# Antibody variants against a Phytophthora integrase zinc-binding domain-containing protein

The antibody Fv covered a surface of helices, loops and a short stretch of strand, where hydrophobic side chains lay among acidic residues and arginines. This surface belonged to the target, an integrase zinc-binding domain-containing protein from Phytophthora.

Target sequence: MDLRDEIVSAYADDAVYTGIVAYLRAPSDEILGALSRNTRNQIDRYHLDGDLLCYNIDKFDAPRVVVPNDDDLRARIIHEFHDSPMGAHLGREKTFAAVSRDFFWPHMYKWVRKWVRTCDTCQ

Starting Fv: VH: EVQLVESGAEVKKPGSSVKVSCKASGGTFSSYSISWVRQAPGQGLEWMGRILPILGLARYAQKFQGRVTITADESTSTAYMELSSLRSEDTAVYYCARPLSASQPYALAYWGQGTTVTVSS VL: QSALTQPASVSGSLGQSVTISCTGTSSDFGNLEQVSWYQQHPGKAPNLMIYDTNRFSGVSNRFSGSKSGNTASLTISGLQAEDEADYYCSSELNPTSLVFGGGTKLTVL

This is the structural model for those sequences.
């Protein structure tokens, strides 16, 4: 199964994103009201590109693909985009820059930092 | 070494479509955004769009939105650009380009040889 | 008209230095952090020369890039005949939107 399909499958098991996807597919006041306050405040930043959930950091910026809260998926993405680890800080910043161009999830910088710090190859 | 090899020259009639291929070799394909850049005779370079193959996610210059479709096939390490509703001003050389690194997709280090597309009646 | 402005042509004599400018024409380019320079000889694909202020592998140290504010510059020292070519700058308007300057024809006298 390719990465796109795994991400799409994982939305259904994510407590936050399953609700956002349901709303975007069939907008209604009932579904909107069932979302958390934080999610409702951010709902206009989300849209669907086919089955992929996308997030806009900024109104005119390119959307990022939302990665559900799945430790294995997030780690695989970070690994795929990891550049040379010359100096932990430079490796972390380059990795974050690469991943953040196309992906989004909460606290992504912290996730990248943690992954780089514990990367066996980087040690 | 990274190499990009494009499909052969095309002659097309106005109103038709063209699909140019770009086969990559000598490195990782899926995490590098592949760009398409065209150049009309005697004119400058014009960025058309790019695709991130691992997601199948394409982004387009506003000028081409609605007429261009960029796709990728990870299993063959090949990117494609299809331009529809061709006009005479679409006569150009079409290049694919791969960036230096995944974090710097703006730095187009590796280029295909170019595909000449001629649109004439 | 491109959002990046380059002079249409520049010239210099063998052994001299020349500088080609690339200026953002909108507030979106208030700081040109992601500028690249390409050299193109007739009938050939462009060659990456400079990305940000770094030389691409194998590029002569006669080529250097610099930037200040919304202007980037390519400097070629010790001009040689083979430097006669078209030169393009490029920059990102945002992380997913790349644009090229109109190009500069360098003539070596």
């Amino acid at each position: 199964m390719d990465l796109r399909d795994e991400i799409v499958s994982a939305y259904a098991d994510d407590a936050v994103y399953t609700g956002i996807v349901a709303y975007l597919r069939a907008p209604s006041d009932e579904i909107l009201g069932a979302l958390s306050r934080n999610t409702r405040n951010q709902i206009d930043r989300y849209h669907l590109d086919g089955d992929l959930l996308c997030y806009n950091i900024d109104k005119f910026d390119a959307p990022r693909v939302v990665v559900p809260n799945d430790d294995d998926l997030r780690a695989r993405i970070i690994h795929e985009f990891h550049d040379s680890p010359m100096g932990a800080h430079l490796g972390r910043e380059k990795t974050f820059a690469a991943v953040s161009r196309d992906f989004f999830w909460p606290h992504m910088y912290k996730w990248v930092r943690k992954w780089v710090r514990t990367c066996d190859t980087c040690q | 070494e990274v190499q990009l090899v494009e499909s052969g020259a095309e002659v097309k009639k106005p109103g038709s479509s063209v699909k140019v291929s770009c086969k990559a070799s000598g490195g990782t394909f899926s995490s590098y955004s592949i760009s398409w850049v065209r150049q009309a005779p005697g004119q400058g370079l014009e960025w058309m769009g790019r695709i991130l193959p691992i997601l199948g996610l394409a982004r387009y210059a506003q000028k081409f939105q609605g007429r261009v479709t960029i796709t990728a096939d990870e299993s063959t390490s090949t990117a494609y650009m299809e331009l529809s509703s061709l006009r005479s001003e679409d006569t150009a050389v079409y290049y694919c380009a791969r960036p230096l690194s995944a974090s710097q997709p703006y730095a187009l280090a590796y280029w295909g040889q170019g595909t000449t597309v001629t649109v004439s009646s | 008209q491109s959002a990046l402005t380059q002079p249409a042509s520049v010239s210099g004599s063998l052994g001299q230095s020349v500088t080609i400018s690339c200026t953002g024409t909108s507030s979106d380019f208030g700081n040109l952090e992601q500028v690249s320079w390409y050299q193109q000889h007739p009938g050939k694909a462009p060659n990456l020369m400079i990305y940000d202020t770094n030389r691409f592998s194998g590029v002569s140290n006669r080529f250097s890039g610099s930037k200040s504010g919304n202007t980037a510059s390519l400097t070629i020292s010790g001009l040689q005949a083979e430097d006669e070519a078209d030169y393009y700058c490029s920059s990102e308007l945002n992380p997913t939107s790349l644009v090229f300057g109109g190009g500069t024809k360098l003539t070596v006298l």

All structures and binding outcomes here were computed predictions, and none came from an assay. Antibody residues carry H: (heavy) or L: (light) and are numbered sequentially along each chain; target residues have no prefix. Each step mutated the reference, the best design up to that point, and was compared with it.

## Step 1: L:Glu33Asp

L:Glu33, in CDR-L1, had no steady contact with the target. Shortening it to aspartate was predicted to be neutral, and the reference stayed. The aspartate found no steady partner either, which probably explained the indifference.

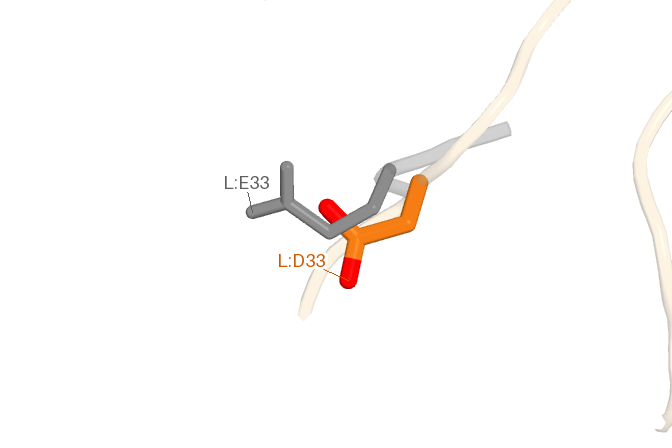
L:Glu33Asp, with the old side chain gray and the new one orange; target residues, blue in close-ups, were too distant to be drawn. Here and below, any dashes link polar atoms that lie close in one sampled model; some don't hold up in repeat predictions, and the text doesn't count them.

## Step 2: L:Pro95Asp

Aspartate replaced L:Pro95 of CDR-L3, which rested against Asp61 and hydrogen-bonded to Arg101 through its backbone. Predicted affinity was lower, and the mutation was dropped. The complex could not be modelled reliably, but an acid beside Asp61 may have been repelled.

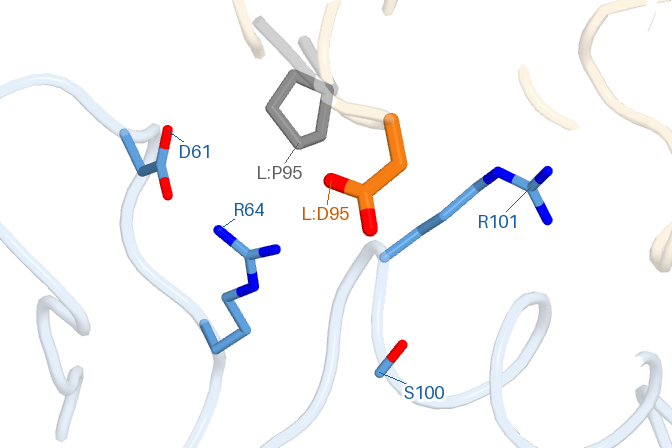
L:Pro95Asp with target Asp61, Arg64, Ser100 and Arg101.

## Step 3: H:Ser101His/H:Pro105Trp

Two CDR-H3 residues were enlarged: H:Ser101, which grazed Asp83, and H:Pro105, which lay against target Arg101. The pair was predicted to weaken binding and was set aside. No dependable pose emerged. The larger rings may have crowded the interface, though neither could be blamed alone.

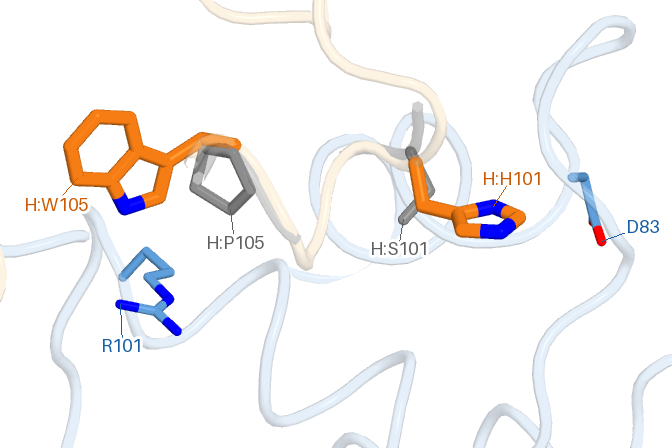
H:Ser101His/H:Pro105Trp with target Asp83 and Arg101.

## Step 4: L:Glu92Ala

L:Glu92 of CDR-L3 formed a salt bridge with Arg101. Trimming it to alanine was expected to reduce affinity, so glutamate remained. The variant's placement was uncertain, but alanine cannot pair with arginine, making loss of the bridge the likely cost.

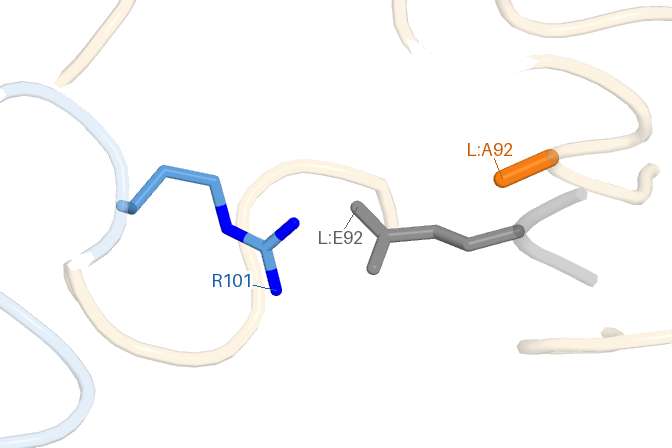
L:Glu92Ala with target Arg101.

## Step 5: H:Arg59Trp

Tryptophan replaced H:Arg59 of CDR-H2, which touched Ala62, hydrogen-bonded to the Pro63 backbone and formed a salt bridge with Asp102. This was predicted to be deleterious and was not kept. The new contacts were unresolved; presumably a rigid, neutral ring could not reproduce arginine's polar interactions.

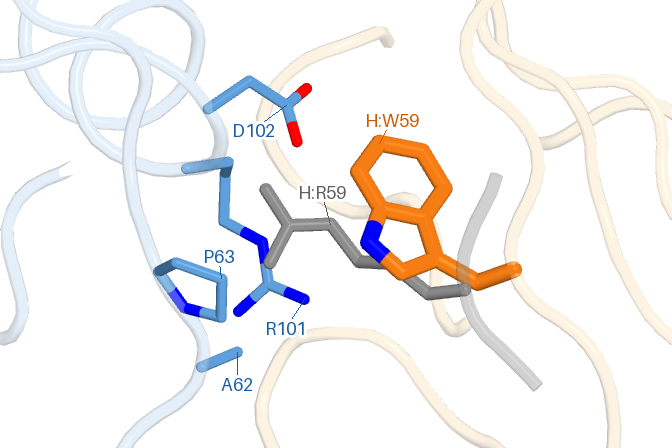
H:Arg59Trp with target Ala62, Pro63, Arg101 and Asp102.

## Step 6: H:Ser30Phe/L:Glu92Thr

H:Ser30 of CDR-H1, which only brushed Glu80, became phenylalanine, while L:Glu92, the partner of Arg101, became threonine. Predicted affinity fell, leaving the reference unchanged. The model gave no trustworthy arrangement. Losing the acid could have sufficed, as in step 4, so the phenylalanine's effect remained unknown.

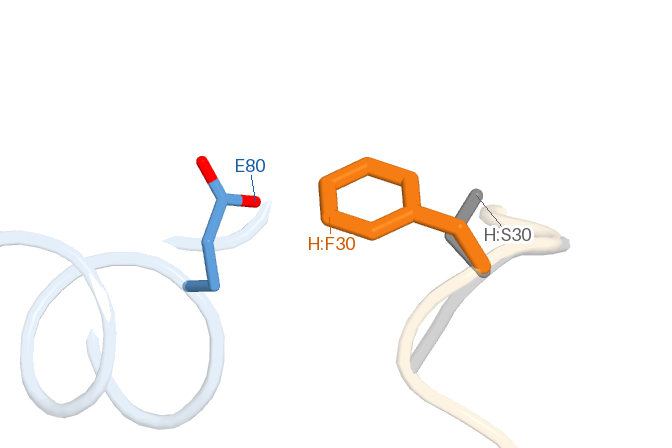
H:Ser30Phe with target Glu80.

## Step 7: L:Pro95Gln

L:Pro95, with its Asp61 contact and backbone bond to Arg101, was changed to glutamine. The mutation was predicted to strengthen binding, and this variant became the reference.

The glutamine lay against Arg101. Elsewhere, H:Arg50 exchanged its proximity to the like-charged Arg101 for a salt bridge with Asp102, and H:Leu100 and H:Ser101 settled against Pro85. The benefit may have come from these wider adjustments as much as from the glutamine itself.

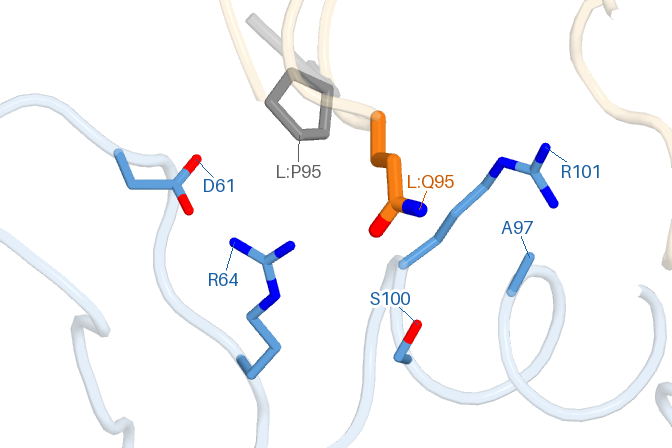
L:Pro95Gln with target Asp61, Arg64, Ala97, Ser100 and Arg101.

## Step 8: H:Gly56Arg/L:Gln95Pro

Arginine replaced H:Gly56 of CDR-H2, which skimmed Arg4 and Asp49, and L:Gln95, lying against Arg101, reverted to proline. Together they were expected to reduce affinity, and the reference held.

H:Arg56 formed salt bridges with Asp2 and Asp5 but also pressed against the positive Arg4, while L:Pro95 returned to Asp61. The pose shifted: H:Ser31 and H:Ile54 gained packing, but hydrogen bonds from H:Ser31 to Glu80 and from H:Arg59 to the Arg101 backbone disappeared. Undoing step 7 may have outweighed anything the arginine offered.

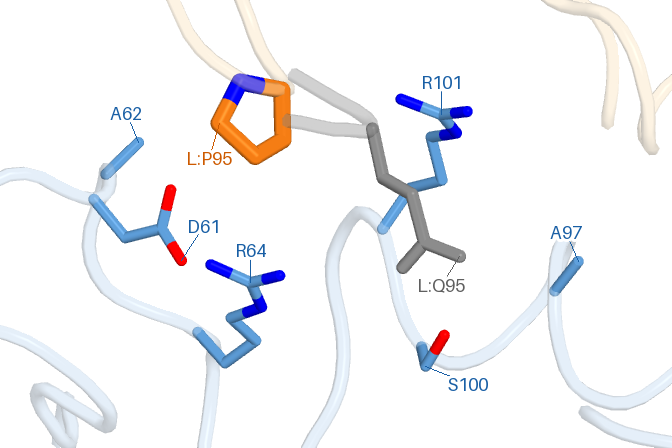
L:Gln95Pro with target residues including Asp61, Arg64 and Arg101.

## Step 9: L:Glu92Arg/L:Thr96Ile

In CDR-L3, arginine replaced L:Glu92, which was packed and paired with Arg101, and isoleucine replaced L:Thr96, which touched Ala62. Predicted affinity was far lower, and both were discarded. No reliable complex was obtained. Repulsion from Arg101 was a plausible cause, although the isoleucine may have contributed.

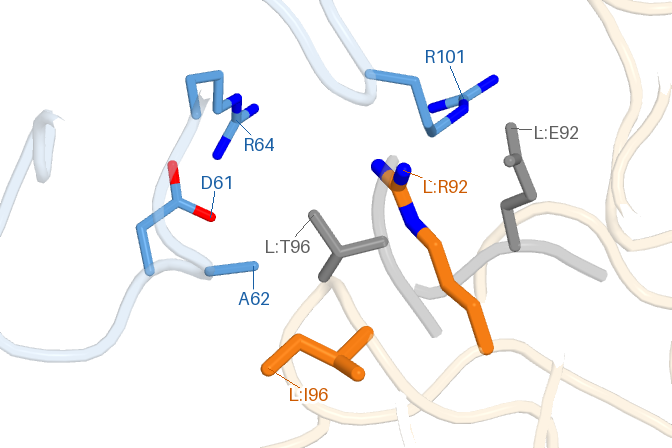
L:Glu92Arg/L:Thr96Ile with target Asp61, Ala62, Arg64 and Arg101.

## Step 10: L:Asn94Ser

L:Asn94 of CDR-L3 made only glancing contact with Asp61 and Arg64. Serine left predicted affinity about the same, so asparagine was retained. The shorter side chain had no steady contact, suggesting that this position contributed little in that reference.

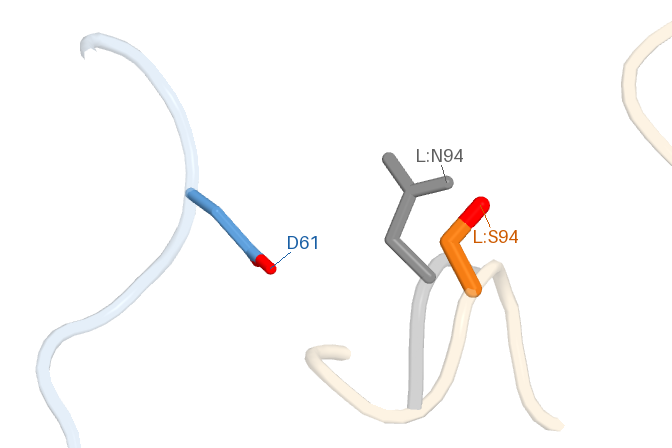
L:Asn94Ser with target Asp61.

## Step 11: H:Leu55Asp

Aspartate replaced H:Leu55 of CDR-H2, which nestled against Val65 and Phe103 while its backbone hydrogen-bonded to Arg4. The mutation was predicted to weaken binding greatly and was rejected. Its pose could not be established, but burying a charge on this hydrophobic patch would probably cost both packing and hydration.

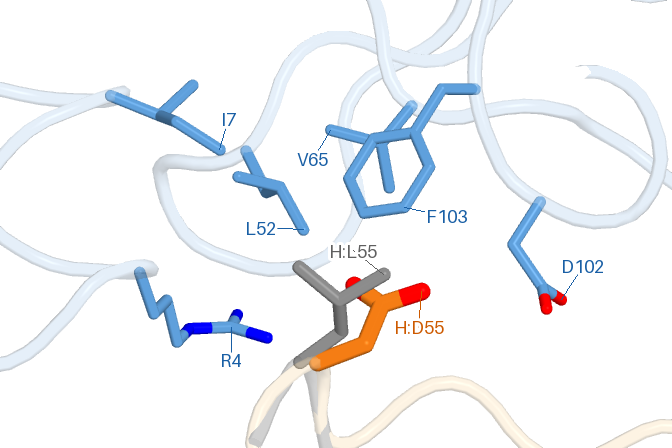
H:Leu55Asp laid onto the earlier design's pose, with target Arg4, Ile7, Leu52, Val65, Asp102 and Phe103.

## Step 12: H:Ile54Met/L:Gln95Pro

H:Ile54 of CDR-H2, in contact with Leu3, became methionine, and L:Gln95, beside Arg101, reverted to proline. The combination was predicted to be beneficial and became the reference.

H:Met54 reached both Leu3 and Phe81. L:Pro95 hardly met the target, but L:Asn94 now leaned on Asp61 and L:Thr96 hydrogen-bonded to it, while L:Glu92 lost its packing against Arg101. This variant differed from the start only by the methionine, so the gain over the start belonged to that residue. Its longer, unbranched chain probably fitted the hydrophobic patch better.

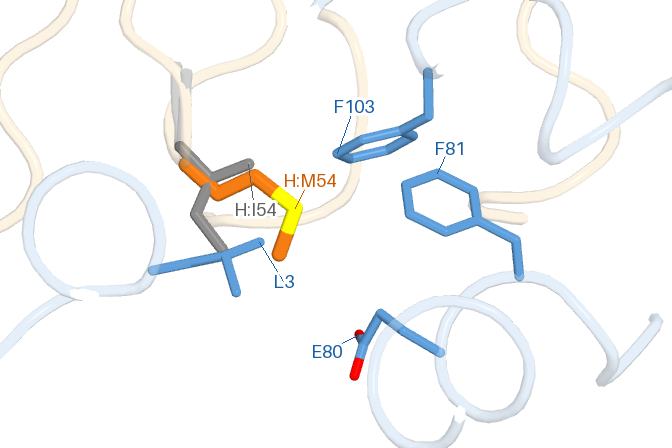
H:Ile54Met with target Leu3, Glu80, Phe81 and Phe103.

## Step 13: H:Gly56Arg

H:Gly56, now without a steady target contact, was mutated to arginine alone. This was expected to enhance affinity, and the variant was carried forward as the reference.

The arginine again bridged to Asp2 and Asp5 and lay against Arg4; attraction to the acids apparently outweighed the nearby positive charge. The step 8 variant had the same arginine, but it lacked H:Met54 and had given up L:Gln95, which may explain the different outcome.

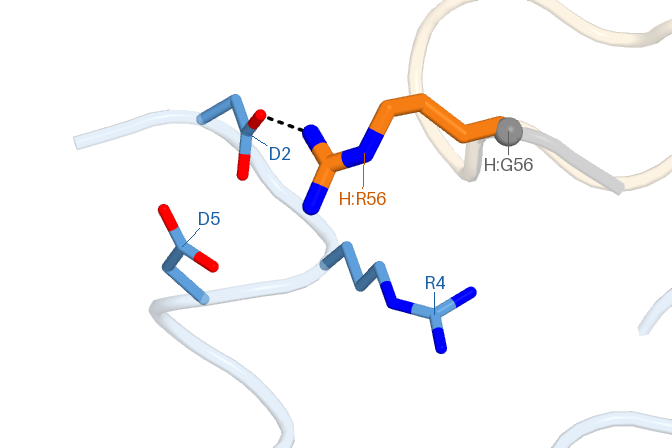
H:Gly56Arg with target Asp2, Arg4 and Asp5.

## Step 14: H:Arg56Tyr/H:Gln104Lys

Tyrosine replaced H:Arg56, the partner of Asp2 and Asp5, and lysine replaced H:Gln104 of CDR-H3, which grazed Asp83. Predicted affinity dropped sharply, and neither was kept.

The tyrosine still touched Arg4 but formed no salt bridges, and the lysine found no steady partner. The backbone hydrogen bond between H:Met54 and Arg4 vanished, as did the H:Arg59 bond to the Arg101 backbone and the packing of L:Thr96 against Asp61. The lost bridges probably mattered, but the two mutations were not separated.

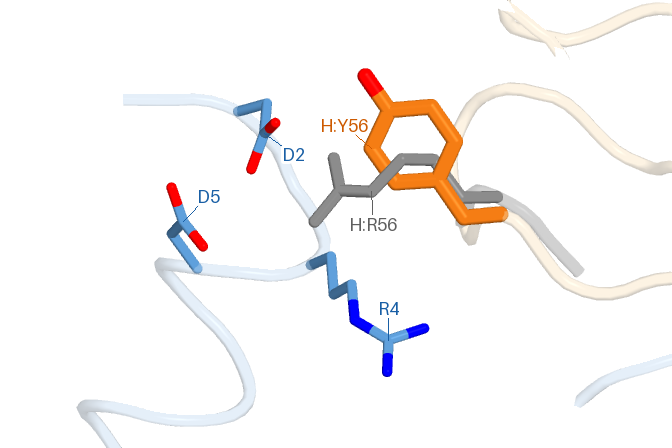
H:Arg56Tyr with target Asp2, Arg4 and Asp5.

## Step 15: H:Gln104His

H:Gln104, at the edge of Asp83, was changed to histidine. The mutation was predicted to be strongly deleterious, so glutamine stayed. Histidine rested on Pro85, and neighbouring H:Ser103 lost its backbone hydrogen bond to Arg101. These contacts hardly explained so large an effect. Glutamine may have supported the loop's shape, in which case the lysine in step 14 could also have been costly.

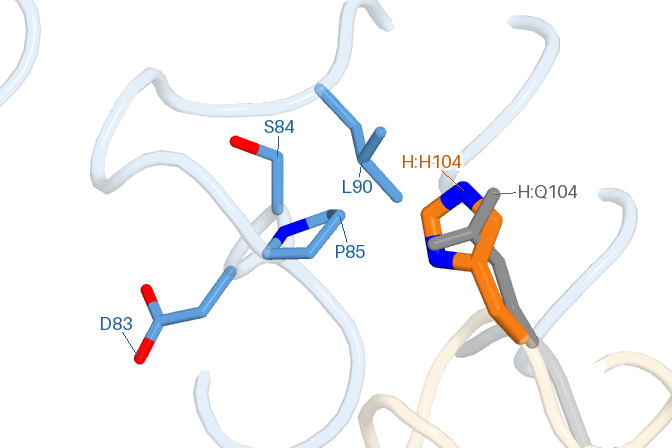
H:Gln104His with target Asp83, Ser84, Pro85 and Leu90.

## Step 16: H:Leu57Asn/L:Glu92Leu

H:Leu57 of CDR-H2, lightly touching Val65 and Asp102, became asparagine, and L:Glu92, bridged to Arg101, became leucine. The pair was expected to reduce affinity severely and was not adopted.

H:Asn57 hydrogen-bonded to Asp102, but L:Leu92 scarcely reached Arg101. H:Arg59 gained contact with Pro63 while losing its Asp102 salt bridge and its bond to the Arg101 backbone, and L:Asn94 left Asp61. Disrupted charge pairing around Arg101 and Asp102 was the likely cause, with each mutation's share unknown.

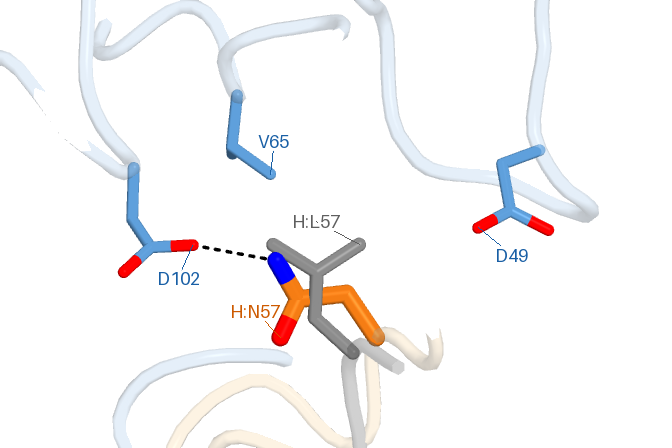
H:Leu57Asn with target Asp49, Val65 and Asp102.

## Final design: H:Ile54Met/H:Gly56Arg

The step 13 variant was the best overall, with far higher predicted affinity than the start. It carried two CDR-H2 mutations, and L:Pro95 was back in place.

Final Fv: VH: EVQLVESGAEVKKPGSSVKVSCKASGGTFSSYSISWVRQAPGQGLEWMGRILPMLRLARYAQKFQGRVTITADESTSTAYMELSSLRSEDTAVYYCARPLSASQPYALAYWGQGTTVTVSS VL: QSALTQPASVSGSLGQSVTISCTGTSSDFGNLEQVSWYQQHPGKAPNLMIYDTNRFSGVSNRFSGSKSGNTASLTISGLQAEDEADYYCSSELNPTSLVFGGGTKLTVL

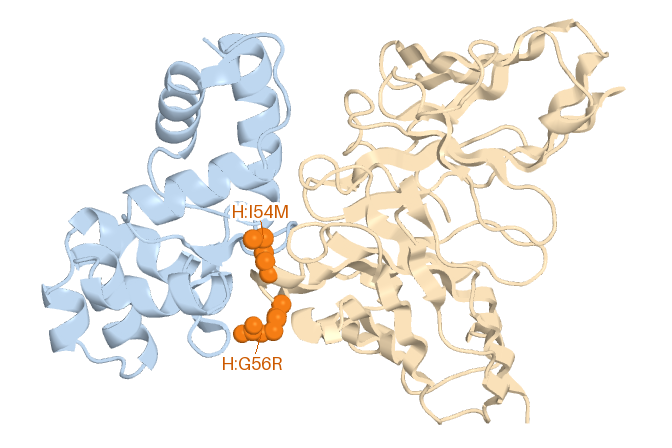
The final complex, with the target pale blue, the binder pale orange, and the H:Ile54Met/H:Gly56Arg side chains as orange spheres.

## What this target wants from a binder

The predictions favored a hydrophobic CDR-H2 tip flanked by complementary charges. H:Leu52, H:Met54 and H:Leu55 covered Leu3, Val65, Phe81 and Phe103, with methionine preferred to isoleucine at H:54. Around them, H:Arg56 paired with Asp2 and Asp5, H:Arg59 with Asp102, and the acidic L:Glu92 with Arg101, against which H:Pro105 and H:Tyr106 also rested. Small hydroxyl residues, H:Ser31, H:Ser103 and L:Thr96, supplied hydrogen bonds to Glu80, Asp83 and Asp61, respectively.

The predictions disfavored aspartate at H:55 or L:95, tryptophan at H:59, histidine at H:104, paired bulky rings at H:101 and H:105, and every variant lacking L:Glu92. Glutamine at L:95 helped the starting design but was never combined with H:Met54. Conservative changes at L:33 and L:94 were tolerated, yet sparse contact did not guarantee freedom: H:Gln104 hardly met the target and was still best left in place.